# Editing a minibinder against shikimate kinase

The target is shikimate kinase from Gammaproteobacteria.

Target sequence: MDKKKMNISLIGMPGAGKTTIAKLLATKLNLEFIDSDHLIEKRNNQSIQNILDSEGHAELRLKEEEVILSCSLDNTILATGGSAVYSNKAMNHLNNHSIVIYLDIPISLVMQRVGDYSNRGFAEPNGKSPQDVFNQRTVLYKKWCHLMIDGACDADIVAQNIIKAVSDN

Starting binder: QPFVEFNVENFTPSSLRQLLEFVKRLKESGLSDGYRFIQKLEKLIRYRESDDDDDDEEDYEEAKRFLESARLDRSRRQ

Predicted structure:
């Protein structure tokens, strides 16, 4: 039996543990790990916060779309930024070339872990409340995911639950 | 109990093959047993790739129910 490619993309709110869980799964499954925020920063030679401050949310979303469309998905687990879900092109690409896993956490946990809603990927300009942004993004995460996982557990438990979800028992 | 939900309608033949490979790697690594899961995924892939003359909607619905029953516990949803 020939070995074939297997890719995983993690989506979800800031604070859902995407990077931590991606690293745990990469080790367990012998996958390469990529963080889209890191790719954006490396390609632009700027921090995410500096891009937000100088170019705004719309430009950051375009930069994230570009890195997602161009990164090599070859036995890879990708941790995405929280706003990647706004790009139909990026999400179609991930949906066709990976298993898209949505790490679902309640807004209270997002608030606890992130703290400042004006930061990248969570706060929106134009007067939307944190609750409105959370609700809007949750609809988009559910629209695109193949698998939705309760992320309100310790990272090791979440990783184990992903593994259990794709087993007989 | 944490919840797990498959969004079966979002899978394509390509993403079903990704999931199939995921299950196979877990089994090969000794992290889980997935023999039945592999069989159901192979049925889903055949259904999605078959023409109408070879359709077996009952096998599709059985495999879909199997995936939906793999969730851990729906009563504990957030």
């Amino acid at each position: 039996m020939d070995k074939k490619k297997m890719n995983i993309s993690l989506i979800g709110m800031p604070g859902a543990g995407k990077t931590t869980i991606a690293k745990l799964l990469a080790t367990k499954l012998n996958l390469e790990f990529i963080d889209s925020d890191h790719l954006i920063e490396k390609r632009n030679n700027q921090s995410i916060q500096n891009i937000l401050d100088s170019e705004g949310h719309a430009e950051l979303r375009l930069k994230e779309e570009e890195v997602i469309l161009s990164c090599s998905l070859d036995n890879t687990i990708l941790a995405t930024g929280g706003s990647a879900v706004y790009s139909n092109k990026a999400m179609n690409h991930l949906n066709n070339h990976s298993i898209v896993i949505y790490l679902d956490i309640p807004i209270s946990l997002v608030m606890q872990r992130v703290g400042d809603y004006s930061n990248r990927g969570f706060a929106e300009p134009n007067g939307k409340s944190p609750q409105d942004v959370f609700n809007q993004r949750t609809v988009l995460y559910k629209k695109w995911c193949h698998l939705m996982i309760d992320g309100a557990c310790d990272a090791d438990i979440v990783a184990q639950n992903i593994i259990k979800a794709v087993s007989d028992n | 109990q944490p919840f797990v939900e498959f969004n079966v309608e979002n899978f394509t033949p390509s993403s079903l093959r990704q999931l199939l490979e995921f299950v196979k790697r877990l089994k090969e690594s000794g992290l889980s047993d997935g023999y039945r899961f592999i069989q159901k995924l192979e049925k889903l892939i055949r259904y999605r790739e078959s023409d109408d003359d070879d359709d077996d909607e009952e096998d599709y619905e059985e495999a879909k129910r199997f995936l939906e029953s793999a969730r851990l516990d729906r009563s504990r949803r957030q």

All structures and outcomes here are computed predictions of the interface, untested by experiment.

## The binder's strand and first helix

Round 1 makes the binder edits Val4Asn and Phe22Ile. Strand residue Val4 rests on target Ile149 and Ala165, while Phe22, in the first helix, fills a nonpolar patch of target Met6, Ile8, Leu29, Ile162 and Val166. Predicted affinity decreases sharply. Asn4 trades its packing for a backbone hydrogen bond to target Met148, and binder Phe3 and Glu5 lose their backbone pairing. Ile22 gains target Ile99 but loses Leu29 and Ile162. Either disturbed strand pairing or a less well filled patch could be responsible.

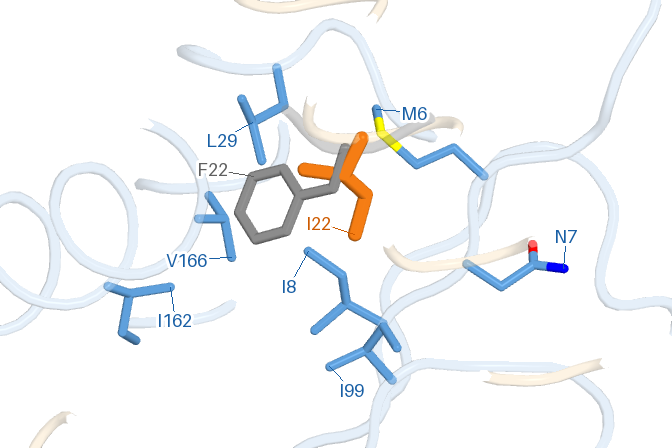
Phe22Ile near target Met6, Ile8, Leu29, Ile99, Ile162 and Val166, with the old side chain gray, the new one orange and the target blue. The close-ups each come from a single predicted structure, whose polar contacts are dashed; the text goes by what most predictions agree on, which may be fewer bonds.

Round 2 tests Ser14Ala and Ser32Gly. Ser14 hydrogen-bonds to the backbone of target Asn96, and loop residue Ser32 grazes target Ile163 and Ser167. The score is essentially unchanged, so the parent sequence stays. Ala14 and Gly32 make only glancing contacts, suggesting that neither serine hydroxyl contributes much.

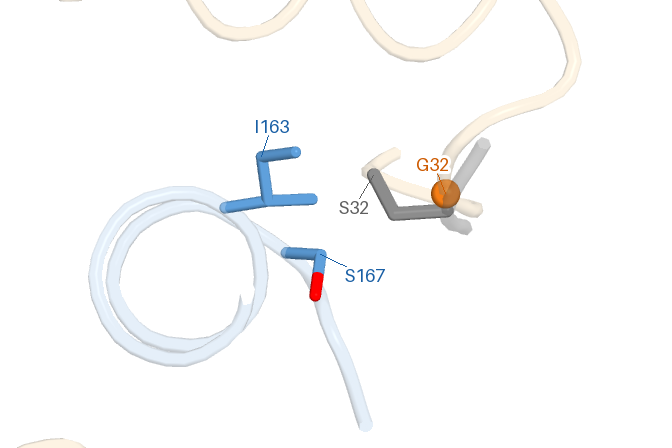
Ser32Gly beside target Ile163 and Ser167.

Round 3 pairs Leu26Tyr with Gly34Lys. Leu26, in the first helix, lies against target Leu29 and Ile163, and loop residue Gly34 brushes target Asp168. The variant is far inferior by the score. It has no reliable modelled pose, so contacts cannot explain the result. Tyrosine may crowd the site, or the loop may need glycine's flexibility.

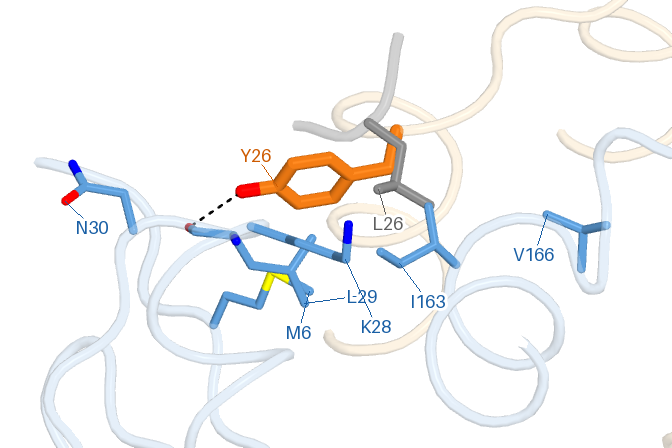
Leu26Tyr near target Leu29, Ile163 and Val166.

In round 4, Phe6Leu alters the strand residue covering target Leu147, Ala165 and Val166, and Leu26Arg alters the contact with target Leu29 and Ile163. A large decrease in predicted affinity follows. Leu6 reaches only Leu147. Arg26 hydrogen-bonds to the backbone of target Ile163 and Val166 but leaves Leu29. The new polar contacts probably fail to repay the lost nonpolar packing.

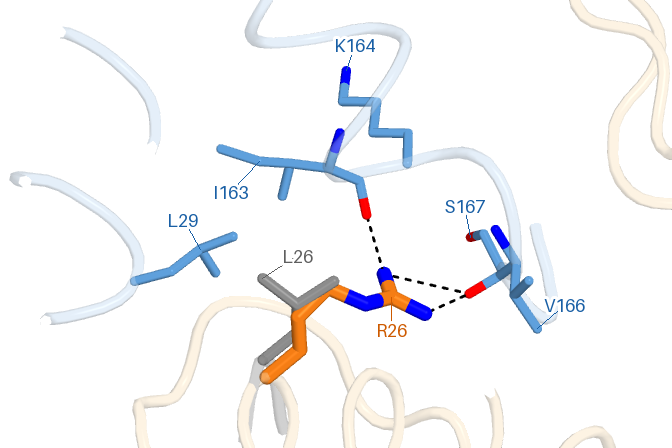
Leu26Arg near target Leu29, Ile163 and Val166.

## Around the target's C-terminal region

Round 5 introduces Phe37Trp and Ala70Ile. Phe37, in the second helix, sits on target Val166 and Ser167 and makes a backbone hydrogen bond to Asp168; loop residue Ala70 has no persistent target contact. Predicted affinity holds about level, and neither edit is kept. Trp37 retains those contacts and hydrogen-bonds to the Ser167 backbone, while Ile70 skims target Ala165. The site appears to accept a larger ring without rewarding it.

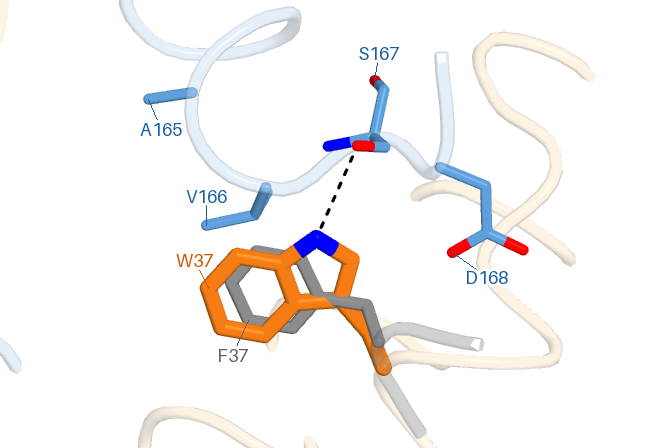
Phe37Trp beside target Val166, Ser167 and Asp168.

Round 6 combines Phe3Leu and Arg36Met. Phe3 lies across target Asp104, Met148, Ile149 and Asp150, pairing with the Asp150 backbone. Arg36, in the second helix, touches target Asp168 and bonds to it through its own backbone. By the score, the variant is comparable to the parent sequence, which stays. Leu3 packs only against Asp150, but both positions keep their backbone bonds, which may explain the tolerance. Binder Arg74 also gains a salt bridge to target Asp150.

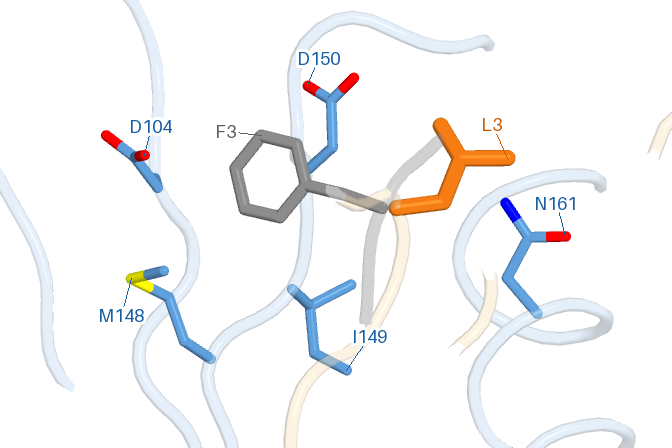
Phe3Leu near target Asp104, Met148, Ile149 and Asp150.

Round 7 applies Phe6Ala and Leu19Trp. Phe6 covers target Leu147, Ala165 and Val166, and Leu19, in the first helix, meets target Ile99 and Val166. This pair proves greatly inferior by the score. Ala6 hardly reaches the target. Trp19 keeps its partners and bonds to the Val166 backbone, but binder Asp33 and Phe37 lose their backbone bonds to target Asp168. A gap at position 6 is a plausible cause, as is displacement by the bulky tryptophan.

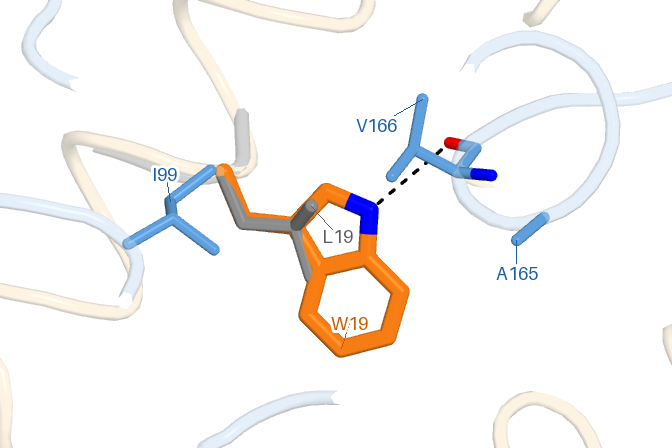
Leu19Trp near target Ile99, Ala165 and Val166.

## The central helix face and its flanks

Round 8 makes Gln18His and Ser32Val. Gln18, in the first helix, bonds to the backbone of target Asn7 and lies against His97, Ser98 and Ile99; Ser32 grazes target Ile163 and Ser167. Predicted affinity increases, and both edits enter the parent sequence. His18 hydrogen-bonds to the backbone of target Lys5, Asn7 and His97 and extends its packing to Lys5, Met6 and Asn7. Val32 settles onto Ile163 and Ser167. Both side chains seem to fill their sites better, though their contributions cannot be separated.

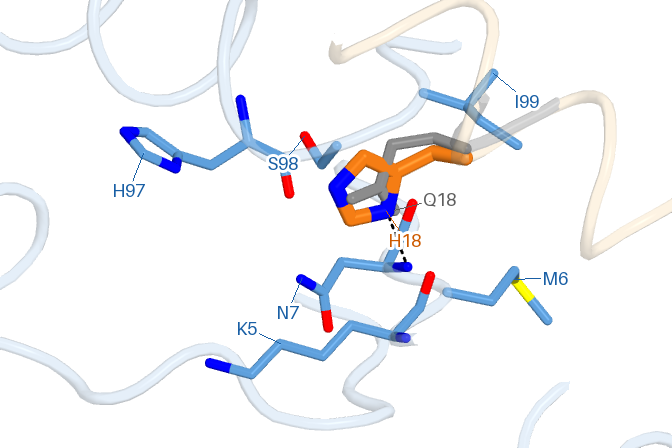
Gln18His among target Lys5, Met6, Asn7, His97, Ser98 and Ile99.

Round 9 edits the strand with Glu5Asp and Phe6Asn. Glu5 packs against target Met148 and pairs with its backbone, while Phe6 rests on target Leu147 and Ala165. Against the new parent sequence, predicted affinity decreases steeply. Asp5 loses steady contact, Asn6 bonds instead to the backbone of target Lys142, and binder Phe3 lets go of target Asp150. The strand appears to slip, consistent with both new residues being poor strand formers and with the loss of a nonpolar anchor.

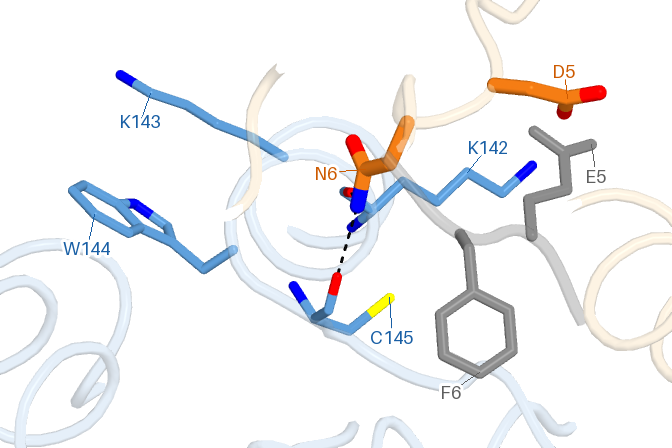
Phe6Asn and Glu5Asp near target Lys142, Lys143, Trp144 and Cys145, with the old binder laid onto the new pose.

Round 10 tests Phe37Gln and Arg74Ile. In the parent sequence, Phe37 touches target Val166 and makes a backbone bond to Asp168, and loop residue Arg74 bonds to the backbone of target Ser167. The result is far inferior by the score. Gln37 still touches Val166 but swaps the Asp168 bond for one to the Ser167 backbone; Ile74 rests on target Ala165. Since tryptophan is tolerated at position 37, an aromatic ring may matter there, although losing the arginine could also be costly.

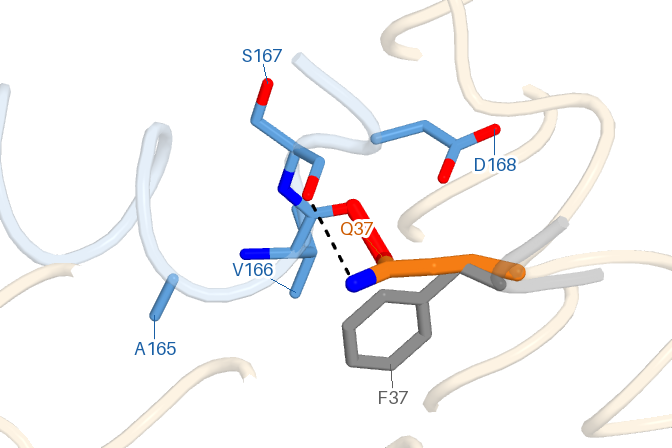
Phe37Gln beside target Val166, Ser167 and Asp168.

Round 11 brings Phe11Met and Arg25Tyr. Loop residue Phe11 leans on target His146. Arg25, in the first helix, lies on target Met6 and hydrogen-bonds to Asn75 and the Lys4 backbone. Predicted affinity decreases by a wide margin. Met11 still touches His146, but binder Asn10 loses its bonds to target Asn95, Lys143 and Cys145. Tyr25 keeps Met6 and turns toward target Leu29, abandoning arginine's polar partners. Either set of lost hydrogen bonds might account for the drop.

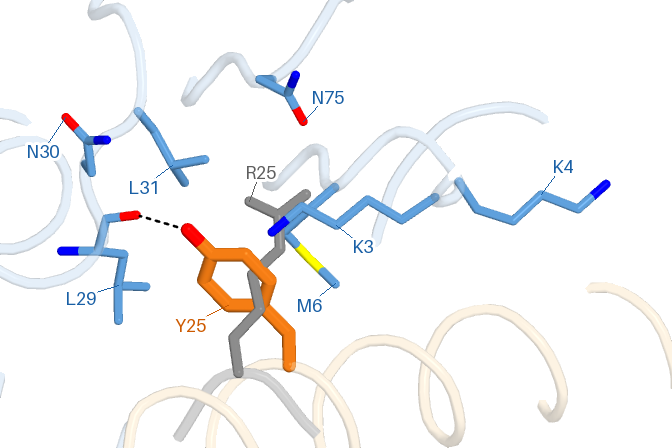
Arg25Tyr near target Lys4, Met6, Leu29 and Asn75.

Round 12 combines Ser15Asn and Leu72Ser. Ser15, in the first helix, hydrogen-bonds to target His146, while loop residue Leu72 has no lasting target contact in this parent sequence. The score marks the variant as much inferior. Asn15 keeps the His146 bond and adds one to the backbone of target Asn95, and Ser72 stays clear of the target. Binder Asn10 loses its Asn95 bond and the first helix sheds some packing, but the contacts do not clearly explain so large a decline.

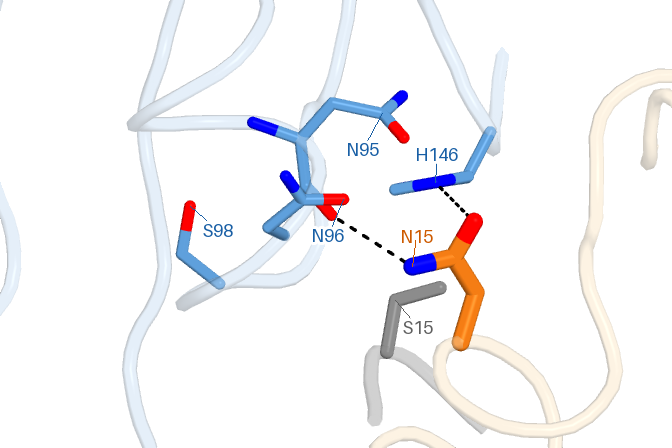
Ser15Asn near target Asn95, Asn96 and His146.

## The strand edge and neighboring sites

Round 13 makes Val4Lys and Leu19Thr. Val4 contacts target Ile149 and Ala165, and Leu19 contacts target Ile99. There is a large decrease in predicted affinity. Lys4 bonds to the backbone of target Lys164 and Ala165 but leaves Ile149, while the smaller Thr19 still touches Ile99. Like asparagine in round 1, lysine gives up the Ile149 packing, suggesting that position 4 suits a nonpolar residue. Threonine may share the blame.

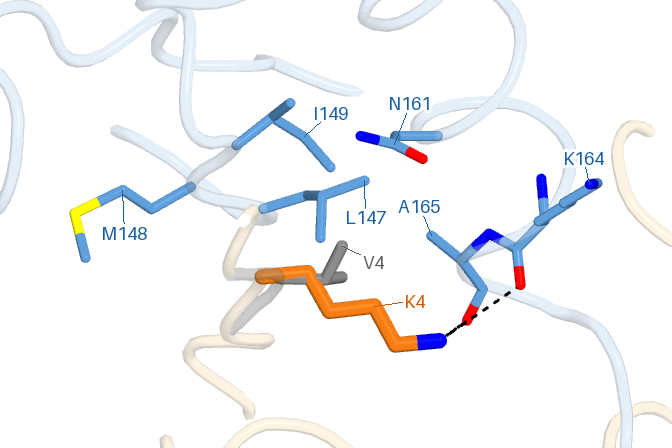
Val4Lys near target Ile149, Lys164 and Ala165.

Round 14 applies His18Met and Phe22Tyr. His18 bonds to and packs against the target segments Lys5–Asn7 and His97–Ile99, while Phe22 covers target Met6, Ile8, Leu29, Ile99 and Val166. Predicted affinity barely moves, and the parent sequence is retained. Met18 preserves most of the packing without the hydrogen bonds. Tyr22 keeps the ring's contacts and bonds to the backbone of target Ile162. Filling position 18 may matter more than bonding there, unless the tyrosine offsets a loss.

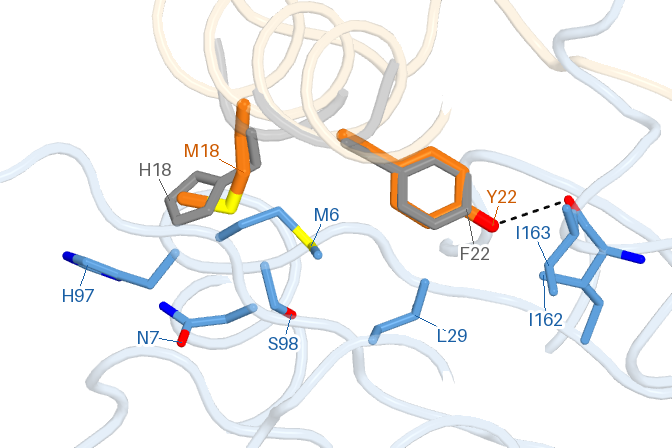
His18Met and Phe22Tyr near target Met6, Asn7, Leu29, His97, Ser98 and Ile162.

Round 15 introduces Phe3Tyr and Phe66Tyr. Phe3 lies across target Asp104, Met148, Ile149 and Asp150, and Phe66, in the third helix, just reaches target Asp168. The variant is superior by the score, and both edits are kept. Tyr3 retains the strand pairing and hydrogen-bonds to target Asp104, while Tyr66 bonds to the backbone of target Asn169. Adding hydroxyls to rings already near polar groups probably helps, though neither edit is tested alone.

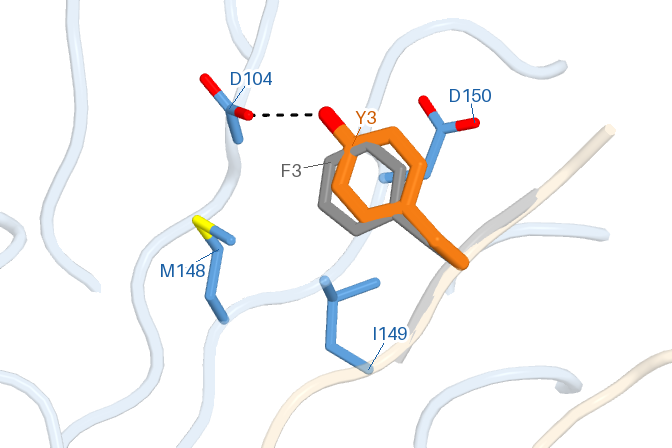
Phe3Tyr beside target Asp104, Met148, Ile149 and Asp150.

## What the target asks of a binder

The best design comes from round 15 and carries Phe3Tyr, Gln18His, Ser32Val and Phe66Tyr. It is superior to the start by the score, with a confidently predicted interface.

Final binder: QPYVEFNVENFTPSSLRHLLEFVKRLKESGLVDGYRFIQKLEKLIRYRESDDDDDDEEDYEEAKRYLESARLDRSRRQ

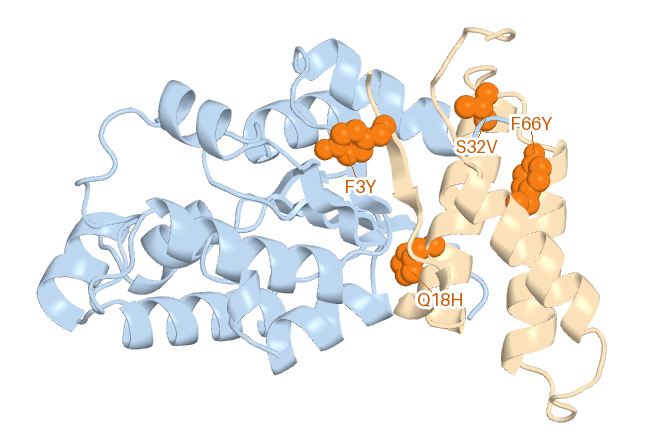
The final complex, with the target pale blue, the binder pale orange and the side chains that differ from the start as orange spheres.

The predictions favor a binder strand paired with the backbone of target Met148 and Asp150, with nonpolar Val4 and a large ring at position 6 covering target Leu147, Ile149 and Ala165. On the first helix, they favor an aromatic residue at 22 and leucines at 19 and 26 against the nonpolar surface around target Met6, Leu29, Ile99, Ile163 and Val166. Histidine, or possibly methionine, suits position 18. Valine at 32 and a ring at 37 fit beside the target's C-terminal residues.

Around this core, the favored design has polar contacts from binder Asn10, Ser15 and Arg25, tyrosines at 3 and 66, and backbone bonds to target Asp168. Because every round changes a pair of residues, these single-position preferences remain inferences. The predictions most consistently disfavor shrinking Phe6, making Val4 polar, replacing Leu19 or Leu26 with very different side chains, and giving up nonpolar packing to gain a hydrogen bond.